Fitting a helical minibinder to molybdopterin synthase

A tryptophan on a strand, just past a proline and a methionine, is the landmark of this site on the catalytic subunit of molybdopterin synthase from a Planctomycetota bacterium. That protein is our target, and the binder is a 69-residue helical minibinder. Every structure and every effect on binding here is computed, not measured.

Target sequence: MASPSSPLRIRHARIHDGPLRGDLVSPAALIAPGHGALTSFLGVVRDHSRGRTVTALHYECYRPMAQKVLAALIDESAARFDRDLSASIVHGLGPMVPGDVALAIHVGSAHRAAALDACRHLIERIKQDLPMWKRERSADGTDAWLAGS

Starting binder: DEEEEEEEAIAKFVSKVLKHLIKEFGKDHPILRLVQARVEKAKKEGENIEELAEGLEEVVDEYAEEEEQ

Folding the sequences together gives this model.
Amino acid sequence: MASPSSPLRIRHARIHDGPLRGDLVSPAALIAPGHGALTSFLGVVRDHSRGRTVTALHYECYRPMAQKVLAALIDESAARFDRDLSASIVHGLGPMVPGDVALAIHVGSAHRAAALDACRHLIERIKQDLPMWKRERSADGTDAWLAGS
Amino acid sequence: DEEEEEEEAIAKFVSKVLKHLIKEFGKDHPILRLVQARVEKAKKEGENIEELAEGLEEVVDEYAEEEEQ
């Protein structure tokens, strides 16, 4: 039944052009009989920010570094929370509108505490370490450059 | 105000890049001075964050090519 390379240690990190849709927001690829817990976080573009109505935004990142940072964060989370941890992180780039999904984090682990803790840790570390910024368009037509997530 | 927010975004971006380079190469590695010099150039020329990010990419890529002998 199971092979030595079974999917208990899926480690996927990707920068994707555009909003995340369909399979990119689904945790289904991480479902495994050896893992009793699977959790997800979806970062969704909101229609307000800084007291203003947001009509559009554009995510960008420092490409030489971004995917390496995401991959390293997954490895660190596995070492800290569950060596057999599965995780998938995809962050979108480019133009988006309110309601679009910009970030998808999925974490699978044998136990729910490890999955939830690792997911929260990844969210916080992405905010701290990922070299991402965004340009927000407000309803009045103005743009602002902001730190990512 | 919008200029202040952009300045904060640039500062956070630069901090993240330097933190990563220190972790990868060590705090005394020459790449850090090259990156810092490029940031100072961006300040003097009034570059936005996209222009700075492109410039930093060139600095890092140029250094990596010199390492591949």
């Amino acid at each position: 039944m199971a092979s030595p390379s079974s999917p208990l240690r899926i480690r996927h990190a990707r920068i994707h052009d555009g909003p995340l849709r369909g399979d990119l927001v689904s945790p289904a690829a991480l479902i495994a009989p050896g893992h009793g817990a699977l959790t997800s976080f979806l970062g969704v573009v909101r229609d307000h920010s800084r007291g203003r109505t947001v009509t559009a935004l554009h995510y960008e990142c420092y490409r030489p570094m971004a995917q390496k940072v995401l991959a390293a964060l997954i490895d660190e989370s596995a070492a800290r929370f569950d060596r057999d941890l599965s995780a998938s992180i995809v962050h979108g780039l480019g133009p988006m509108v309110p309601g679009d999904v910009a970030l998808a984090i999925h974490v699978g682990s044998a136990h729910r505490a490890a999955a939830l803790d690792a997911c929260r840790h990844l969210i916080e570390r992405i905010k701290q370490d990922l070299p991402m910024w965004k340009r927000e368009r407000s309803a009045d037509g103005t743009d602002a450059w902001l730190a990512g997530s | 105000d919008e200029e202040e927010e952009e300045e904060e975004a640039i500062a956070k971006f630069v901090s993240k890049v330097l933190k990563h380079l220190i972790k990868e190469f060590g705090k005394d590695h020459p790449i850090l001075r090259l990156v810092q010099a490029r940031v100072e150039k961006a300040k003097k020329e009034g570059e936005n964050i996209e222009e700075l990010a492109e410039g930093l990419e060139e600095v890092v890529d140029e250094y990596a090519e010199e390492e591949e002998q």

The tryptophan is target W133. At the start, the binder's first helix runs past target L146, the loop around P131 and the helix carrying M65, while its third helix meets target W133, W145 and Y62. Each variant makes substitutions in the working design, the best binder so far, and is compared with it.

What verdict would you give K12R, K23F and E24D? Unfavourable: predicted binding goes down. On the first helix, binder K12 grazes target A147, E24 grazes target K68, and K23 forms a salt bridge with target E76. Phenylalanine cannot make that bridge, which may contribute, but the variant has no reliable pose to inspect.

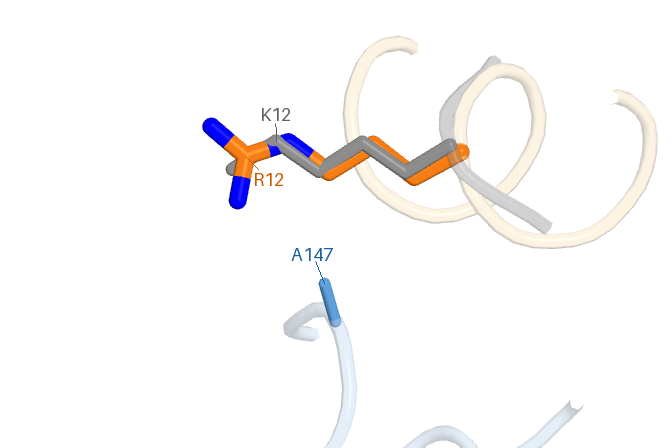
K12R beside target A147, with the old side chain in gray, the new one in orange and the target's residues in blue. Only one of the repeated predictions is pictured each time, with dashes for its possible hydrogen bonds; only those that persist from model to model count as bonds in the text.

Do K12E, F13Y and E57I leave binding unchanged? No, predicted binding rises greatly, and this becomes the working design. Binder E12 now rests against target A147. Binder F13 lay against target Y62, P131 and W133; tyrosine keeps the latter two and reaches M132 in place of Y62. On the third helix, position 57 moves from target P64 to Y62, whose ring plausibly suits a nonpolar isoleucine. The three substitutions share the credit.

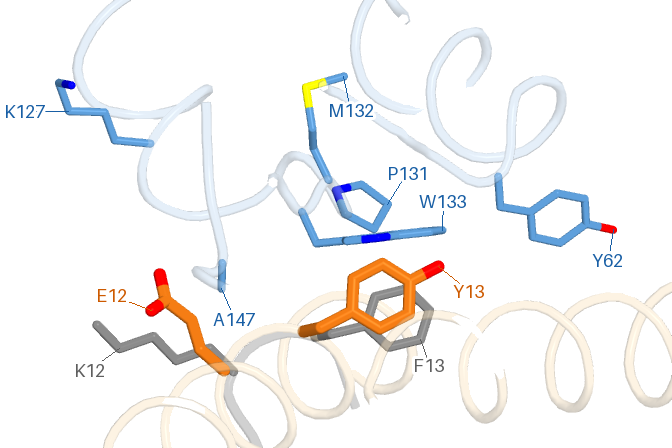
F13Y and K12E, with target Y62, P131, M132, W133 and A147.

Is it correct to say that E6F, E24I and I57L outperform the working design? No, they are predicted to fall far short, with no dependable pose. Binder E6 only brushes target W145, but E24 now pairs with target K68, which isoleucine cannot do. Leucine also branches differently from I57 and may fit target Y62 less well.

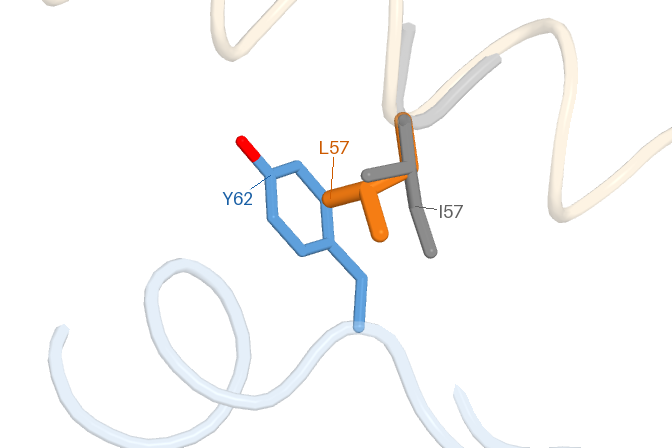
I57L beside target Y62, with the variant laid onto the earlier design's pose.

Could you order K16H and N48V without worrying about losing binding? No, binding is expected to drop steeply, and the binder cannot be placed with confidence. Binder N48, in a loop, has no steady target contact. Binder K16 lies along target Q128, D129, L130 and P131 and hydrogen bonds to the K127 backbone. Histidine probably lacks the reach and flexibility to copy it.

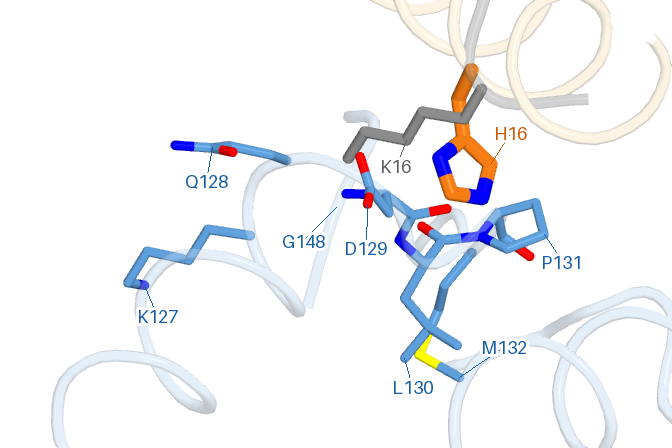
K16H near target K127 through M132, with the variant laid onto the earlier design's pose.

How do E6F, A9I and H20L stack up against the working design? Far behind in predicted binding, again without a trustworthy pose. Binder A9 sits against target L146 and A147, where isoleucine may be too bulky. Binder H20 lies on target M65, K68 and V69, and leucine removes its flat ring. Either could matter, as could the large new ring at position 6.

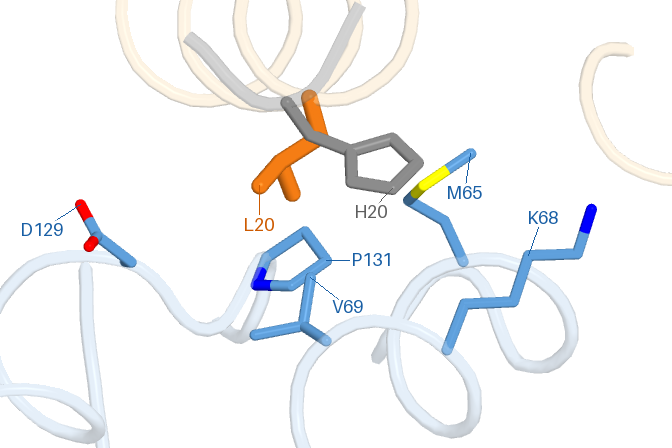
H20L, with target M65, K68, V69, D129 and P131.

Is a variant with Y13F, K16Y and E50Q worth synthesizing for tighter binding? No, it is predicted to bind much worse, and its placement is uncertain. Binder Y13 loses its hydroxyl beside target P131, M132 and W133, and binder E50 loses its charge beside target W145. A rigid ring also replaces the slender K16, a likely problem, though not one tested alone.

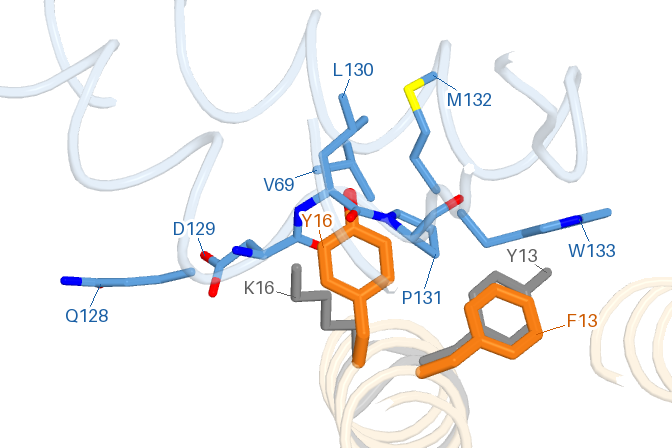
K16Y and Y13F near target V69 and Q128 through W133, with the variant laid onto the earlier design's pose.

How would you judge E5R, K16L and E24Q? Very unfavourably: computed binding falls sharply and no convincing pose emerges. Binder E5 pairs with target R50, so arginine would bring like charges together. Glutamine gives up the salt bridge from binder E24 to target K68, and leucine has no amine to bond with the target K127 backbone.

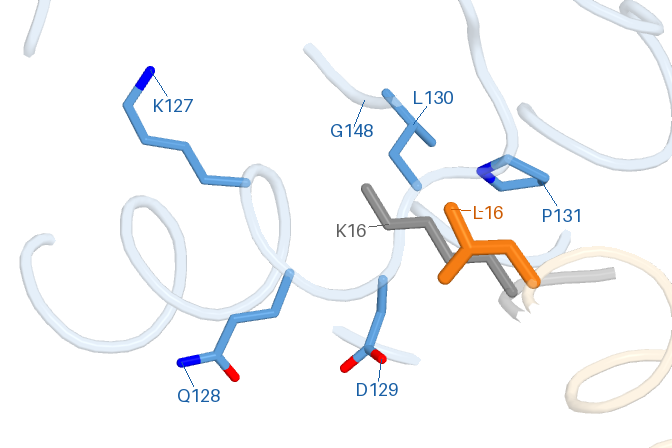
K16L, with target K127 through P131 and G148.

Does binding stay the same with S15R, V60I and A64L? No, it is predicted to rise greatly, and all three enter the working design. Binder S15 had no steady target contact, whereas the longer arginine hydrogen bonds to the backbone of target Q128. Binder I60 touches target Y62 as valine did, with a little more nonpolar bulk. Binder position 64 makes no steady target contact either way, so any benefit from leucine may be indirect.

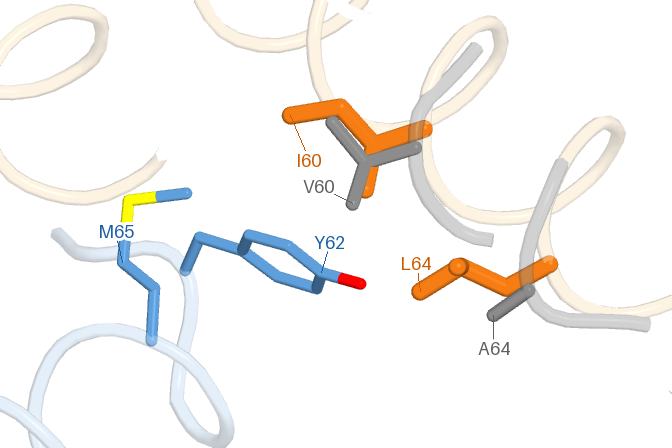
V60I and A64L, with target Y62 and M65.

Would you say that E12D, H20D and E50D beat the working design? They do not; predicted binding is far weaker. Binder D12 still touches target A147, and D50 trades contact with target W145 for a hydrogen bond to W133 and a salt bridge with R135. Binder D20 keeps target M65 and V69 but loses K68. Holding a charge against those nonpolar side chains may cost more than the new bonds repay.

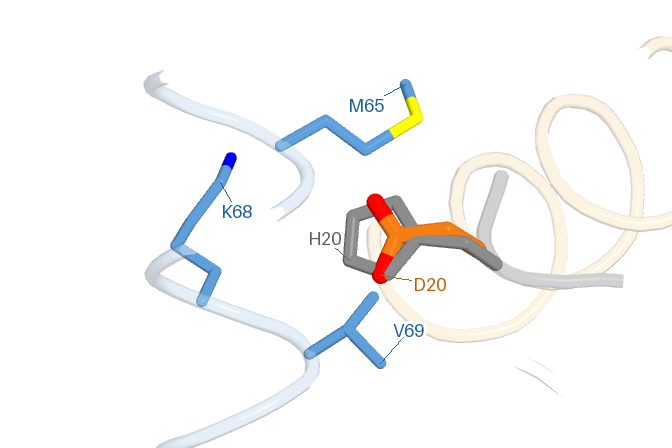
H20D, with target M65, K68 and V69.

Are K16D, H20L and E50L safe to order? No, expect a large loss of binding, with no settled pose. Aspartate puts a short, negative side chain where binder K16 reached the target K127 backbone, close to the acidic target D129. The binder also loses its ring over target M65 and its glutamate beside target W145, so the blame cannot be divided.

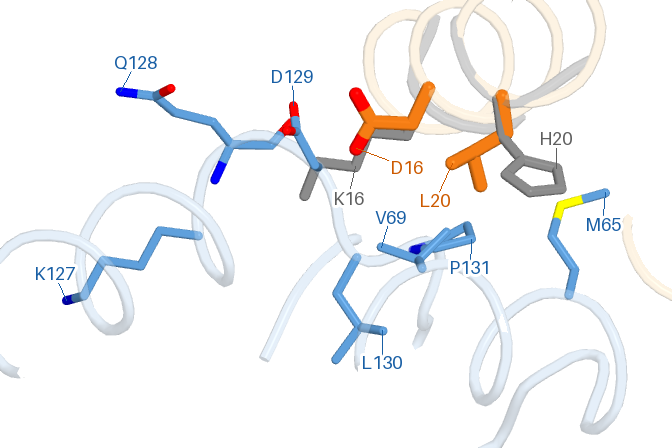
K16D and H20L near target M65, V69 and K127 through P131, with the variant laid onto the earlier design's pose.

Where do I49V and D61K stand against the working design? Roughly level in predicted binding, so neither is kept. At the start of the third helix, binder V49 retains target W133 and W145 and touches L146 instead of A147. Binder K61 still lies against target Y62 but loses the hydrogen bond that aspartate made. The effects may be small or may cancel.

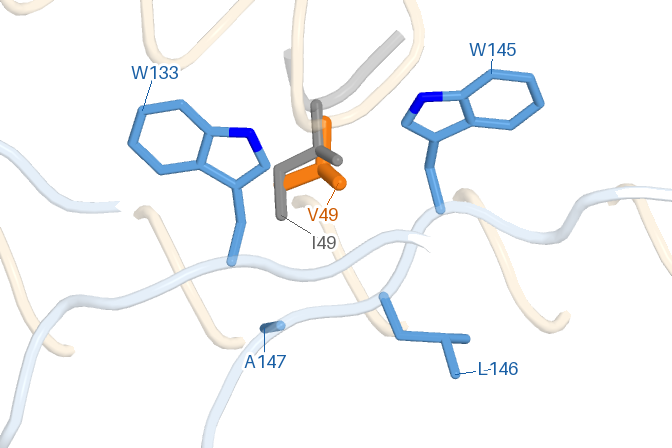
I49V, with target W133, W145, L146 and A147.

Would K43L and D61E be worth making? Yes, binding is predicted to improve, and both join the working design. Binder position 43, on the second helix, has no steady target contact before or after. Binder E61 touches and hydrogen bonds to target Y62 just as aspartate did. Glutamate generally suits a helix better, but the contacts do not explain the gain.

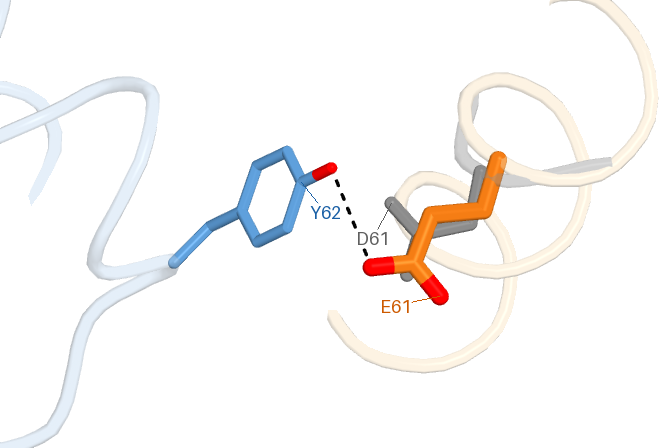
D61E beside target Y62.

What is your verdict on A9L, V17F and I57L? Strongly unfavourable, by prediction. Binder L9 extends from target L146 to W145 and A147, F17 adds target Y62 to M65, and L57 stays on Y62. Meanwhile binder E12 leaves target A147, and H20 leaves target K68 and hydrogen bonds to D129. The added bulk may shift the first helix, a reminder that more contact need not mean a better fit.

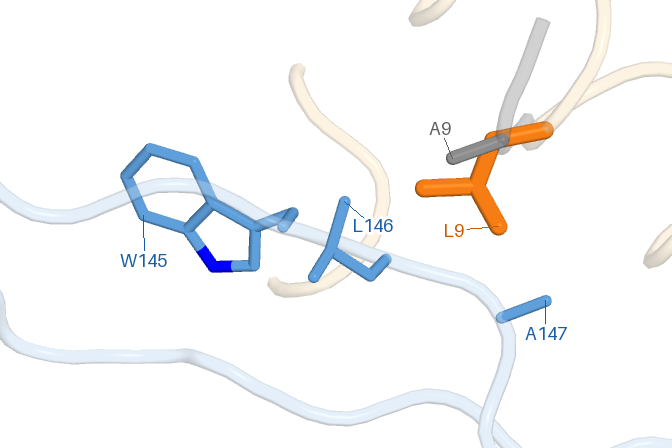
A9L, with target W145, L146 and A147.

Do E50M and E61K leave binding where it is? No, modelled binding goes down. Binder E50 only skims target W133 and W145, while methionine settles against W145. Binder K61 touches target Y62 without the hydrogen bond. That loss may contribute, although the earlier variant with K61 held level, so the cause is unclear.

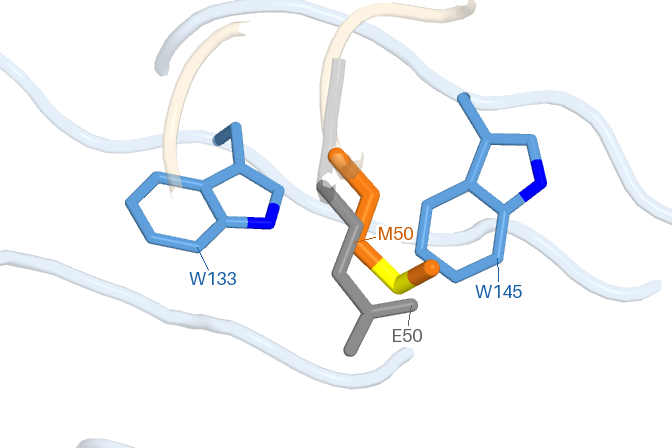
E50M, with target W133 and W145.

Is it right that E2P, K19L and E61D outdo the working design? No, they are predicted to do far worse. Binder position 2 has no steady target contact either way, and D61 keeps the bond to target Y62. Binder K19, though near the positive target R125, formed a salt bridge with target D129, which leucine hardly reaches. The bridge from binder K23 to target E76 also disappears, and these lost pairs plausibly contribute.

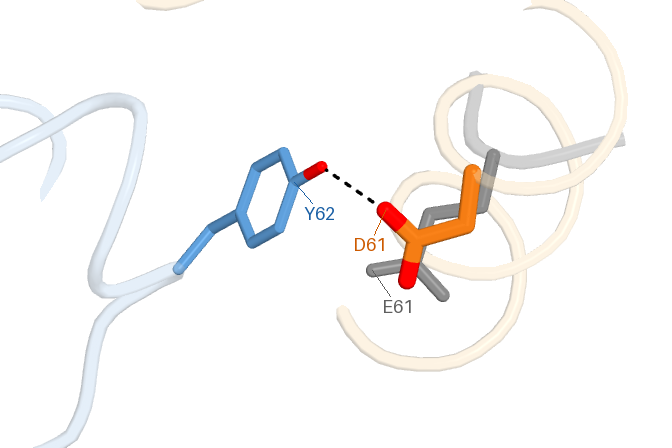
E61D beside target Y62.

Can you order I49V and E50K without fear of losing binding? Yes, predicted binding improves, and this becomes the working design. Binder V49 again swaps target A147 for L146. Where glutamate made only glancing contact, binder K50 lies against target W133 and W145 and forms a salt bridge with target E60, although binder E54 now sits near that same negative charge. Lysine offers both a hydrocarbon stem and a complementary tip. Since I49V appeared in a level variant earlier, E50K is the likelier contributor, but it is not tested alone.

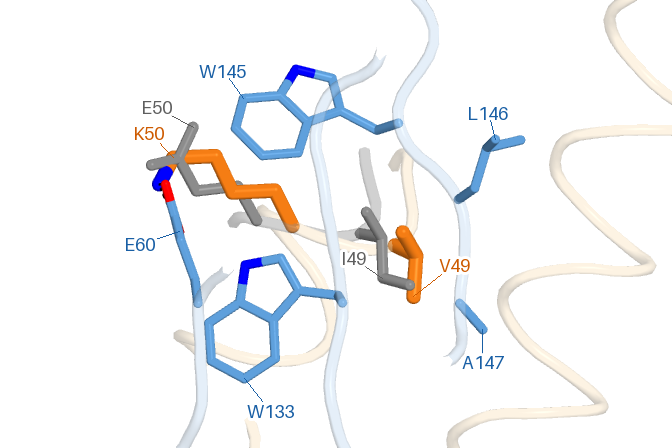
I49V and E50K, with target E60, W133, W145, L146 and A147.

How do V14A and H20F compare with the working design? About even in predicted binding, so the working design stays. Binder position 14 has no steady target contact in either form. Binder F20 covers target M65, K68 and V69 as histidine did, though binder L21 loses M65. Together with the leucine and aspartate variants, this suggests that a flat ring suits position 20.

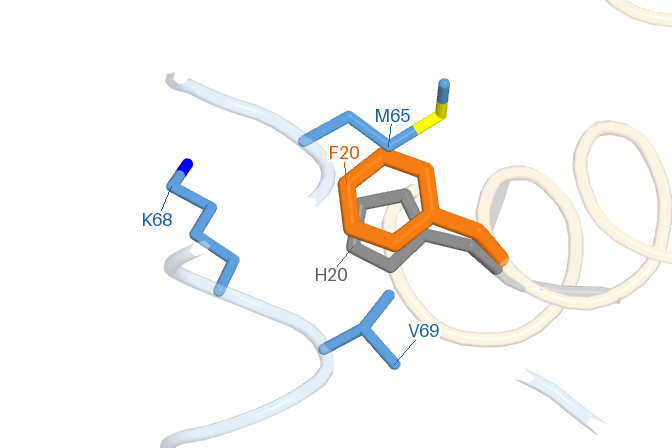
H20F, with target M65, K68 and V69.

The best design overall carries K12E, F13Y, S15R, K43L, I49V, E50K, E57I, V60I, D61E and A64L. It is predicted to bind far better than the start, with a confidently modelled interface, though R15 and I60 no longer show steady target contacts.

Final binder: DEEEEEEEAIAEYVRKVLKHLIKEFGKDHPILRLVQARVEKALKEGENVKELAEGLIEVIEEYLEEEEQ

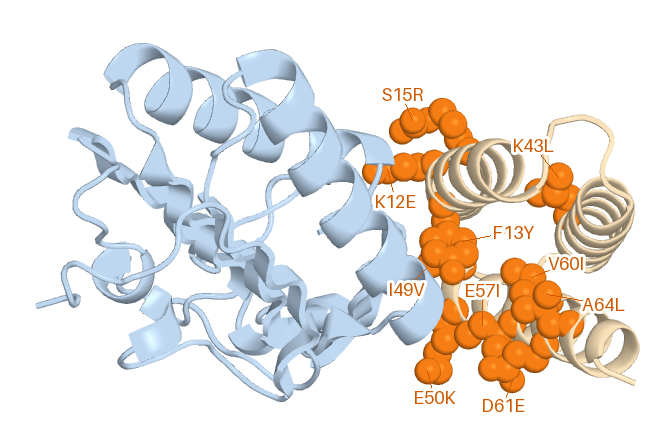
The whole final complex, with the target in pale blue, the binder in pale orange and the side chains that differ from the start as orange spheres.

So what does this target want? On the binder's first helix, the predictions favor tyrosine at 13 against target P131, M132 and W133, lysine at 16 reaching the target K127 backbone, and a ring at 20 over target M65, K68 and V69. They favor modest side chains at 9 and 17, and E12 beside target A147. Charges match along the way: binder E5 with target R50, binder K19 with target D129, binder K23 with target E76, and binder E24 with target K68.

On the third helix, they favor valine or isoleucine at 49 against the target's tryptophans, lysine at 50 reaching target E60, and isoleucine at 57 with glutamate at 61 against target Y62. They argue against replacing K16, breaking the first helix's salt bridges, enlarging position 9, or placing leucine at 20 or 57. Because substitutions always came in groups, each preference remains an inference.